Engineer: What surface does this antibody Fv cover on its target, a DUF3783 domain-containing protein?

Target: MTKVLLYNIEKGKAAKIKMLCHKLNIASQTVSKEEFGLKLKSLLGLDDDKTVKADSDFDEEMLYLADFYGAMLNIFLNQLKRQKTPVALKAVKTDTNIEFTSYELYREISAEREVLNNK

Starting binder: VH: QVQLVQSGAEVKKPGSSVKVSCKASGYSFSTSLLSWVRQAPGQGLEYLGYILALLDVTNYNDKFKGRVTITADKSTSTAYMELSSLRSEDTAVYYCARQKRPTEPTSLDVWGQGTMVTVSS VL: DVVMTQSPLSLPVTLGQPASISCRSSQSLLGSNGDTLLYWFQQRPGQSPRRLIYKASERDSGVPDRFSGSGSGTDFTLKISRVEAEDVGVYYCMQDLYDPLTFGQGTKLEIK

The two are predicted to dock like this:
Amino acid sequence: MTKVLLYNIEKGKAAKIKMLCHKLNIASQTVSKEEFGLKLKSLLGLDDDKTVKADSDFDEEMLYLADFYGAMLNIFLNQLKRQKTPVALKAVKTDTNIEFTSYELYREISAEREVLNNK
Amino acid sequence: QVQLVQSGAEVKKPGSSVKVSCKASGYSFSTSLLSWVRQAPGQGLEYLGYILALLDVTNYNDKFKGRVTITADKSTSTAYMELSSLRSEDTAVYYCARQKRPTEPTSLDVWGQGTMVTVSS
Amino acid sequence: DVVMTQSPLSLPVTLGQPASISCRSSQSLLGSNGDTLLYWFQQRPGQSPRRLIYKASERDSGVPDRFSGSGSGTDFTLKISRVEAEDVGVYYCMQDLYDPLTFGQGTKLEIK
Repeated sequence: MTKVLLYNIEKGKAAKIKMLCHKLNIASQTVSKEEFGLKLKSLLGLDDDKTVKADSDFDEEMLYLADFYGAMLNIFLNQLKRQKTPVALKAVKTDTNIEFTSYELYREISAEREVLNNK
Repeated sequence: QVQLVQSGAEVKKPGSSVKVSCKASGYSFSTSLLSWVRQAPGQGLEYLGYILALLDVTNYNDKFKGRVTITADKSTSTAYMELSSLRSEDTAVYYCARQKRPTEPTSLDVWGQGTMVTVSS
Repeated sequence: DVVMTQSPLSLPVTLGQPASISCRSSQSLLGSNGDTLLYWFQQRPGQSPRRLIYKASERDSGVPDRFSGSGSGTDFTLKISRVEAEDVGVYYCMQDLYDPLTFGQGTKLEIK
């Protein structure tokens, strides 16, 4: 199921991103700070593991982009720019990163600065 | 019932333009991608581009760079493909086809009947 | 762009015999949700293309049981268990996991 997880995004900006998701029939969810220590797999409802790793806080904006197909990823990313709601840290779901917590993902991609549209 | 109905055949001279229409019915036109595909006589299928009318987003095959324009009119549920600077090799049947939603994609599930465009001097 | 390569390009078949068409992609077509985004189309003479198979193996409504799709990753096959006269036409594979969508070259099926 195509879904966007939103992290640390100000309420007005988050509402614009969620409206875009709604128009595109994409599910969206704001992840609370208490959930940053859950596995992404668990956040997406792909298992029942409720283990929360300690010391899992970060403040930077981030998006996690799950199960985008064909042109939809390009359309979504271009619309973020067009509506002036860019988010610097973005990661596409992979078989590897689905096993991370949100915090571990943040650490991985912020260290590498590897996002779909930042190169 | 879902249906795509295209405009009639056209005979054009080299250097002119053609605009083919594709009227959709039976589904939510603006929220689906609509693609254009052509086929020269005896040849395979060649992708031209798409439009998502909801957001007025288009993308084009680089082979046709600058010559193809895809537009839509949401009020009439009609898409248009315009090809300019026509050449004899642009002689083909032009199809529109729907990609239902990309989030659970069932791609190119409905096709128009095709529009023959003949370019001859 | 993902390259789709079909073989054979021409397939003469005796009526009532099986037919098999191969399609290979330059990249895996396995989506992150586990779906394989490979499609098969039939184009009868003088007609628009018609989708036969989606998700590599799922038959569209109204497609006869003699048509089946199989394969995974980069290697795919369309099979017709018993070719009928109405099956004459050109068959295309297509992928839409990656933008832009891309077609194979087509396989012309003829009754010999």

Analyst: It covers two helical stretches and their neighbouring loops. The heavy chain, HC, lies mainly over the target's helices, around Leu24, Met72 and Ile75. The light chain, LC, meets the target loop carrying Asp67, Tyr69 and Gly70. Binder residues take an HC or LC label and are numbered sequentially along each chain. All structures and binding effects here are computed, not measured, and may be mistaken.

Engineer: Judge the mutant with HC Leu54 to Ile, HC Leu55 to Tyr, HC Asp56 to Glu and LC Ser32 to Asn. Does binding drop?

Analyst: Yes, predicted binding drops. In the starting design, HC Leu54 rests against target Lys23, HC Leu55 against Leu24 and Gln79, and HC Asp56 grazes Arg82. LC Ser32 hydrogen-bonds to target Asp67. The mutant has no reliable placement, so its contacts are unknown and no single replacement can be blamed.

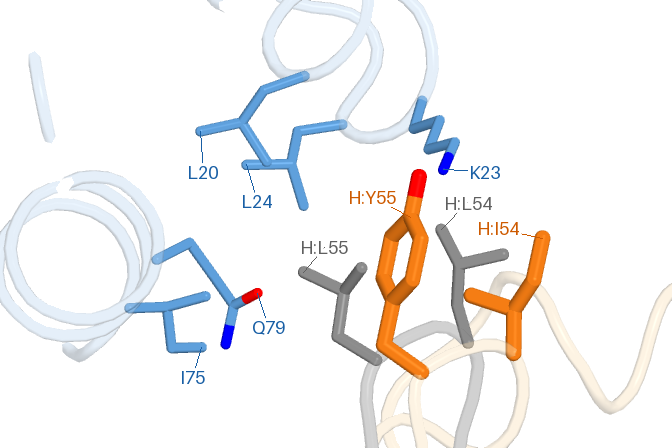
HC Leu55 to Tyr and HC Leu54 to Ile are overlaid on the earlier pose, with old side chains gray, new ones orange and target residues, including Lys23, Leu24 and Gln79, blue. These views use one predicted model apiece and draw its polar contacts as dashes; the text goes by what most predictions agree on, which may be fewer bonds.

Engineer: Would HC Leu55 to Ser, HC Val57 to Ser, LC Asn33 to Val and LC Leu97 to Thr be a step backward?

Analyst: Yes, modelled binding worsens, and the pose is uncertain. The serines offer less nonpolar surface where the original residues meet target Leu24 and Gln79. LC Asn33 and LC Leu97 both lie against target Tyr69, and valine cannot reproduce the asparagine's side-chain hydrogen bond. Any of these changes could contribute.

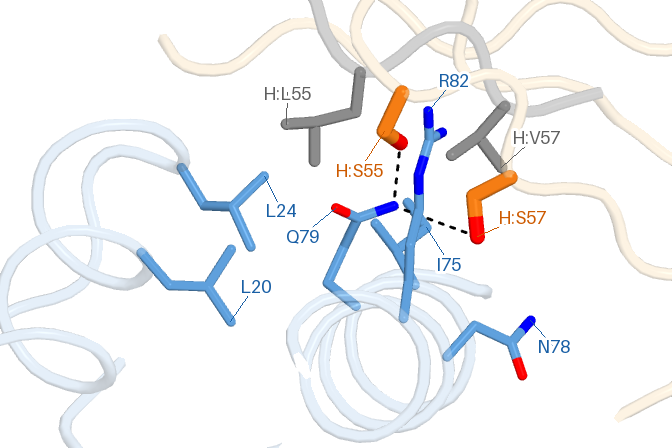
HC Leu55 to Ser and HC Val57 to Ser appear with target Leu24, Gln79 and Arg82.

Engineer: Imagine the current lead with only HC Tyr50 to Trp, HC Pro102 to Arg and LC Leu37 to Phe. How would its affinity compare?

Analyst: Its predicted affinity is lower. HC Tyr50 covers target Ala71 and Ile75, HC Pro102 meets Met72, and LC Leu37 meets Tyr69. Each replacement is bulkier, so crowding is plausible, but there is no dependable structure to confirm it.

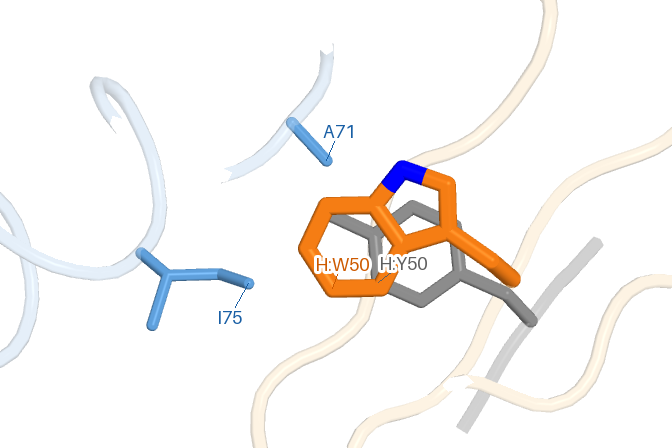
HC Tyr50 to Trp is shown with target Ala71 and Ile75.

Engineer: If the binder carried HC Leu55 to Lys, would binding get stronger?

Analyst: No, it is expected to weaken. Besides touching target Leu24 and Gln79, this leucine makes a backbone hydrogen bond to Arg82. The mutant's pose is unresolved, but a positive charge probably suits neither the nonpolar Leu24 nor the nearby basic residues.

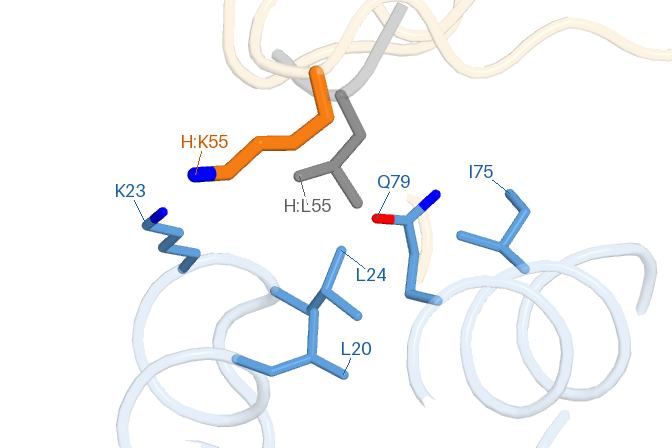
HC Leu55 to Lys is overlaid on the earlier pose beside target Lys23, Leu24 and Gln79.

Engineer: Judge HC Leu33 to Ile, HC Leu52 to Ile and HC Pro105 to Lys together. Does binding drop?

Analyst: Yes, it drops in the prediction, with no trustworthy pose. HC Leu33 skims target Ala71 and Ile75, HC Leu52 presses on Ile75, and HC Pro105 lies against Tyr69. Isoleucine branches nearer the backbone, while lysine adds charge and flexibility. Their effects cannot be separated here.

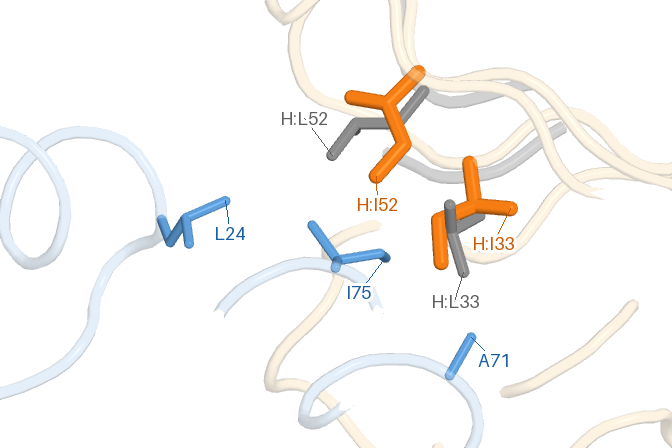
HC Leu52 to Ile and HC Leu33 to Ile appear with target Leu24, Ala71 and Ile75.

Engineer: Would HC Val57 to Phe be a step backward?

Analyst: No, a large step forward in predicted binding. Valine touches target Gln79, whereas phenylalanine lies against Ile75 and Asn78. The broad ring probably buries more of the helix's nonpolar surface. Elsewhere, LC Ser32 gains contact with target Lys93. This mutant becomes the current lead.

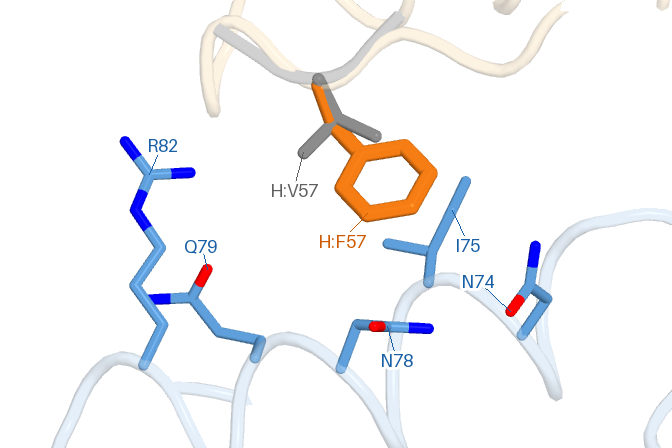
HC Val57 to Phe is shown with target Ile75, Asn78 and Gln79.

Engineer: Imagine changing only LC Ser32 to Met in that lead. How would affinity compare?

Analyst: Computed affinity is far lower. The serine hydrogen-bonds to target Asp67 and sits against Lys93. The mutant cannot be placed reliably, but methionine has no hydroxyl and may be too long and greasy for this charged spot.

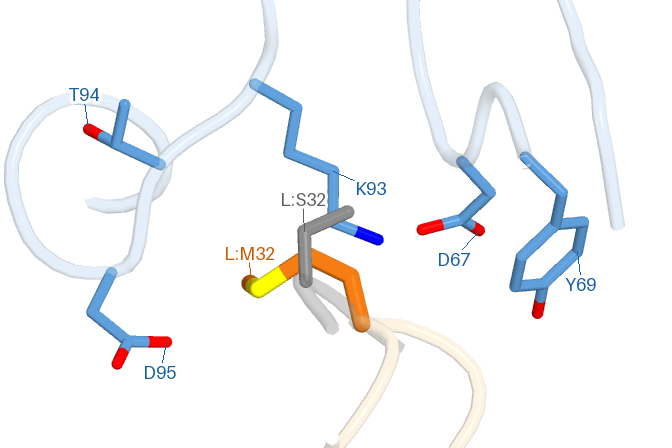
LC Ser32 to Met is shown with target Asp67, Tyr69 and Lys93.

Engineer: If the binder carried HC Leu33 to Met, HC Pro102 to Tyr, HC Pro105 to Tyr and LC Leu97 to His, would binding strengthen?

Analyst: No, it is predicted to weaken. HC Met33 meets target Ala71 more fully, HC Tyr102 still touches Met72, and LC His97 keeps the contacts with Tyr69 and Gly70. However, HC Tyr105 loses the proline's faint touch on target Tyr69, and LC Asn33 loses a backbone hydrogen bond to Asp67. Those losses may outweigh the added packing.

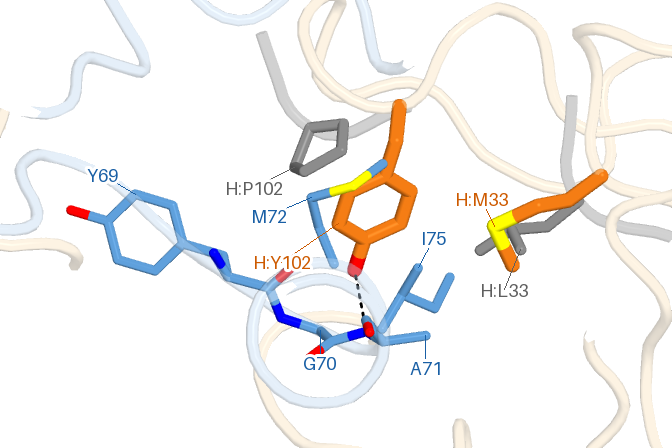
HC Pro102 to Tyr and HC Leu33 to Met appear with target Ala71 and Met72.

Engineer: Judge the mutant with HC Ser32 to Gly, LC Ser32 to Thr and LC Asp96 to Asn. Does binding drop?

Analyst: No, modelled binding climbs, and all three replacements join the current lead. LC Thr32 retains a hydroxyl, the hydrogen bond to target Asp67 and the contact with Lys93. LC Asn96 preserves a backbone hydrogen bond with target Gly70, while HC position 32 has no stable contact either way. HC Phe57 now also reaches target Asn74, which may help, but no replacement can be credited individually.

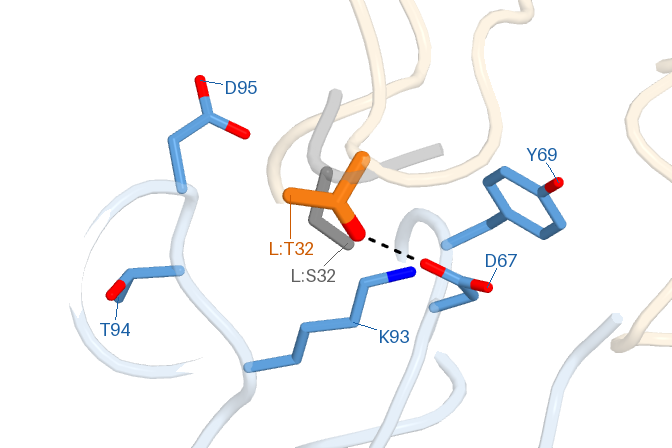
LC Ser32 to Thr is shown with target Asp67, Tyr69 and Lys93.

Engineer: Would LC Asp99 to Trp be a step backward?

Analyst: Yes, predicted binding worsens sharply. Aspartate fits against target Gly70 and Ala71, whereas tryptophan finds no lasting contact. LC Asn96 also loses its backbone bond with target Gly70, suggesting that the large ring disturbs this binder loop.

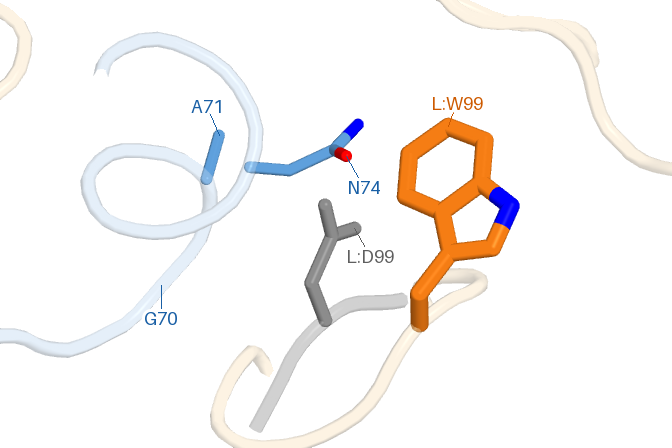
LC Asp99 to Trp is shown with target Gly70, Ala71 and Asn74.

Engineer: Imagine the current lead with HC Phe57 to Val, HC Glu104 to Gln and LC Asn96 to Asp. How would affinity compare?

Analyst: Expected affinity is far lower. HC Val57 touches target Gln79, giving up the ring's contacts with Asn74, Ile75 and Asn78. LC Asp96 only grazes target Gly70 instead of bonding to it, and HC position 104 has no stable contact in either form. Losing the ring is the likeliest cause, given its earlier effect alone.

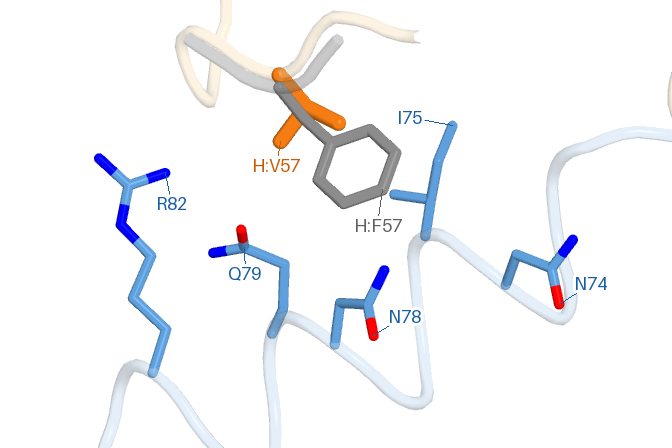
HC Phe57 to Val is shown with target Asn74, Ile75, Asn78 and Gln79.

Engineer: If the binder carried HC Tyr50 to Arg, would binding get stronger?

Analyst: No, it is predicted to weaken greatly. Tyrosine covers target Ala71 and Ile75, but arginine scarcely reaches Ala71. A flexible, charged side chain seems a poor substitute for a ring on this nonpolar patch.

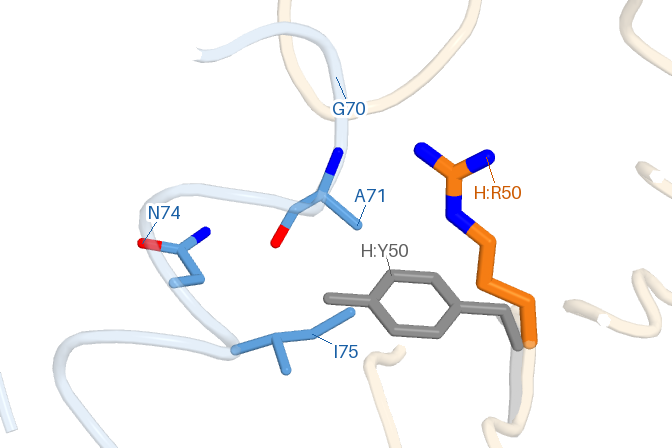
HC Tyr50 to Arg is shown with target Ala71 and Ile75.

Engineer: Judge HC Pro105 to Leu, HC Ser107 to Gly, LC Asp60 to Ser and LC Tyr98 to Phe together. Does binding drop?

Analyst: No, computed binding climbs, and all four are carried forward. The contacts do not explain why. HC Leu105 touches target Tyr69 less than proline does, LC Phe98 skims Gly70 just as tyrosine does, and the other two positions make no stable contact before or after. Backbone hydrogen bonds from LC Asn33 to target Asp67 and from LC Asn96 to Gly70 even disappear.

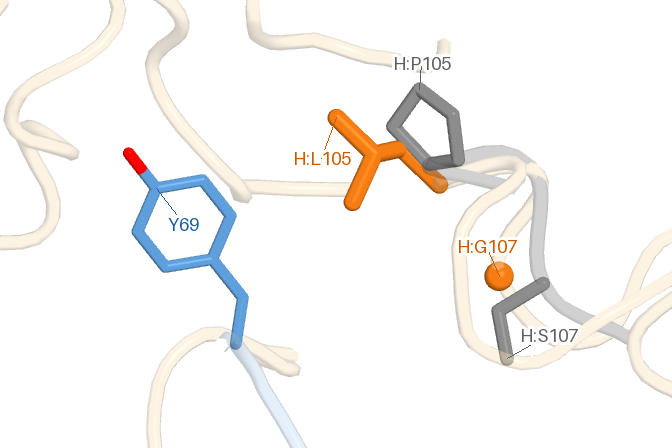
HC Pro105 to Leu and HC Ser107 to Gly appear with target Tyr69.

Engineer: Would LC Asp99 to Trp be a step backward in this new lead?

Analyst: Yes, modelled binding again worsens greatly. Here aspartate touches target Ala71 and hydrogen-bonds to Asn74, while tryptophan only brushes Gly70. The previous lead lacks that hydrogen bond and also suffers, so poor fit is the likelier common cause.

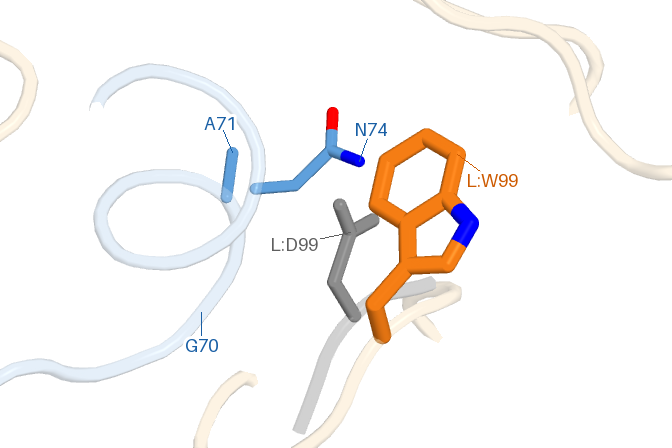
LC Asp99 to Trp appears beside target Gly70, Ala71 and Asn74.

Engineer: Imagine changing only HC Asp56 to Lys. How would affinity compare?

Analyst: Predicted affinity is roughly unchanged, so the current lead stays. Either residue makes only glancing contact with target Arg82, which may be why reversing the charge matters so little.

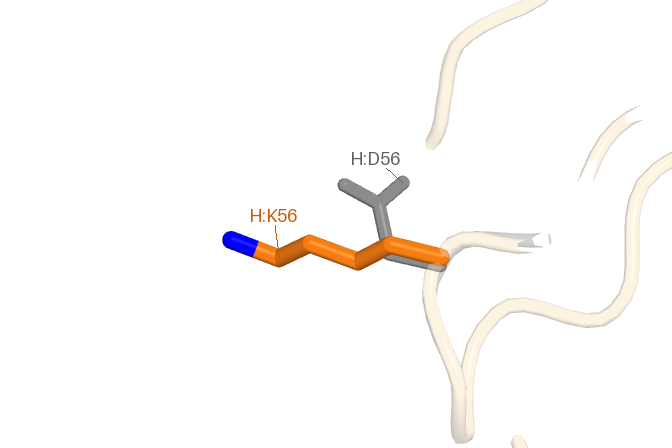
HC Asp56 to Lys is shown with no target residue close enough to be drawn.

Engineer: If the binder carried HC Leu105 to Phe, would binding get stronger?

Analyst: No, it is expected to stay about the same, and leucine is retained. Phenylalanine settles against target Tyr69, which leucine only skims, but the closer contact brings no evident benefit.

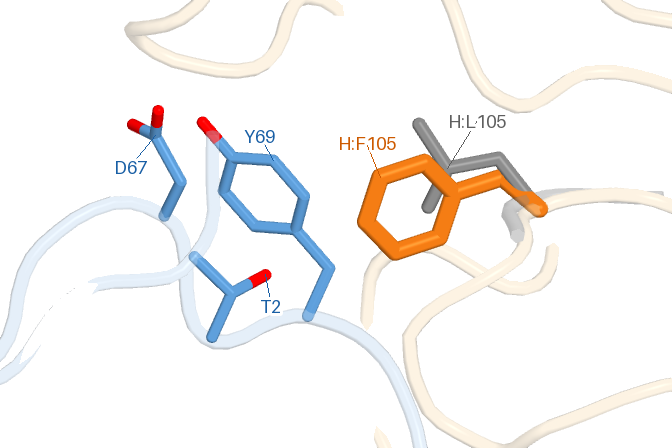
HC Leu105 to Phe is shown with target Thr2, Asp67 and Tyr69.

Engineer: Judge the HC Arg101 to His mutant. Does binding drop?

Analyst: No, predicted binding holds steady. Arginine lies against target Asn25 and histidine against Leu24, apparently an even trade. The current lead keeps arginine.

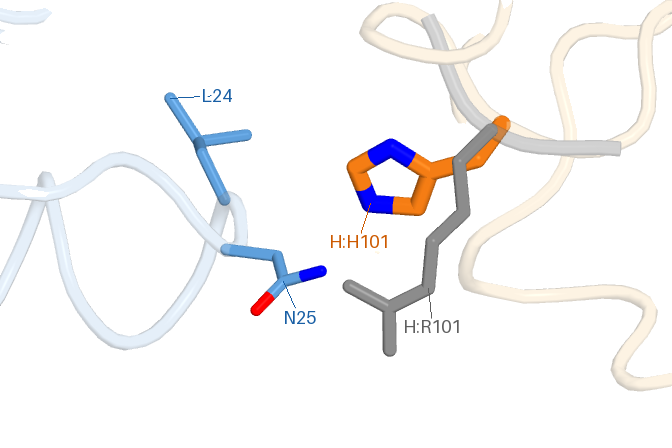
HC Arg101 to His is shown with target Leu24 and Asn25.

Engineer: Which design comes out best overall?

Analyst: The current lead, whose predicted binding is far better than the starting design's, with a confidently modelled interface. Its HC carries Ser32 to Gly, Val57 to Phe, Pro105 to Leu and Ser107 to Gly. Its LC carries Ser32 to Thr, Asp60 to Ser, Asp96 to Asn and Tyr98 to Phe.

Final binder: VH: QVQLVQSGAEVKKPGSSVKVSCKASGYSFSTGLLSWVRQAPGQGLEYLGYILALLDFTNYNDKFKGRVTITADKSTSTAYMELSSLRSEDTAVYYCARQKRPTELTGLDVWGQGTMVTVSS VL: DVVMTQSPLSLPVTLGQPASISCRSSQSLLGTNGDTLLYWFQQRPGQSPRRLIYKASERSSGVPDRFSGSGSGTDFTLKISRVEAEDVGVYYCMQNLFDPLTFGQGTKLEIK

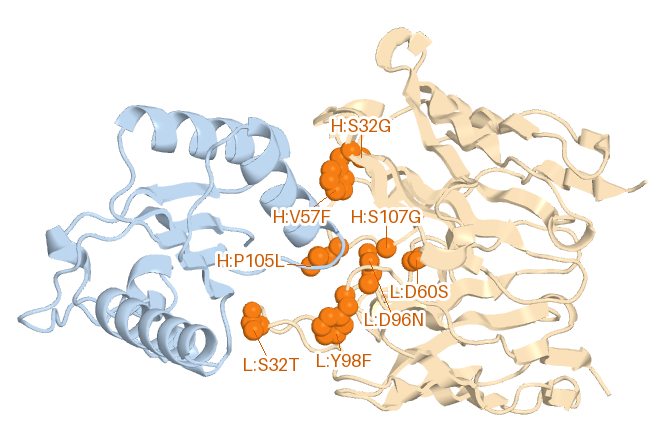
The whole final complex is shown with the target pale blue, the binder pale orange and side chains that differ from the start as orange spheres.

Engineer: What does this target want from a binder?

Analyst: The predictions favor aromatic and nonpolar side chains over the helices. HC Phe57, the clearest single gain, joins HC Tyr50 and HC Leu52 around target Ile75, while HC Leu55 covers Leu24. At the target's loop, they favor a small hydroxyl-bearing residue at LC position 32 to bond with Asp67. LC Asn33, LC Leu37 and LC Leu97 surround target Tyr69, though none is varied alone, and the compact LC Asp99 suits Ala71 and Asn74.

HC positions 56, 101 and 105 each tolerate a single replacement without gaining from it. The changes to avoid, on these predictions, are positive charge at HC positions 50 and 55, shrinking HC Phe57 back to valine, a long nonpolar side chain at LC position 32 and a bulky ring at LC position 99.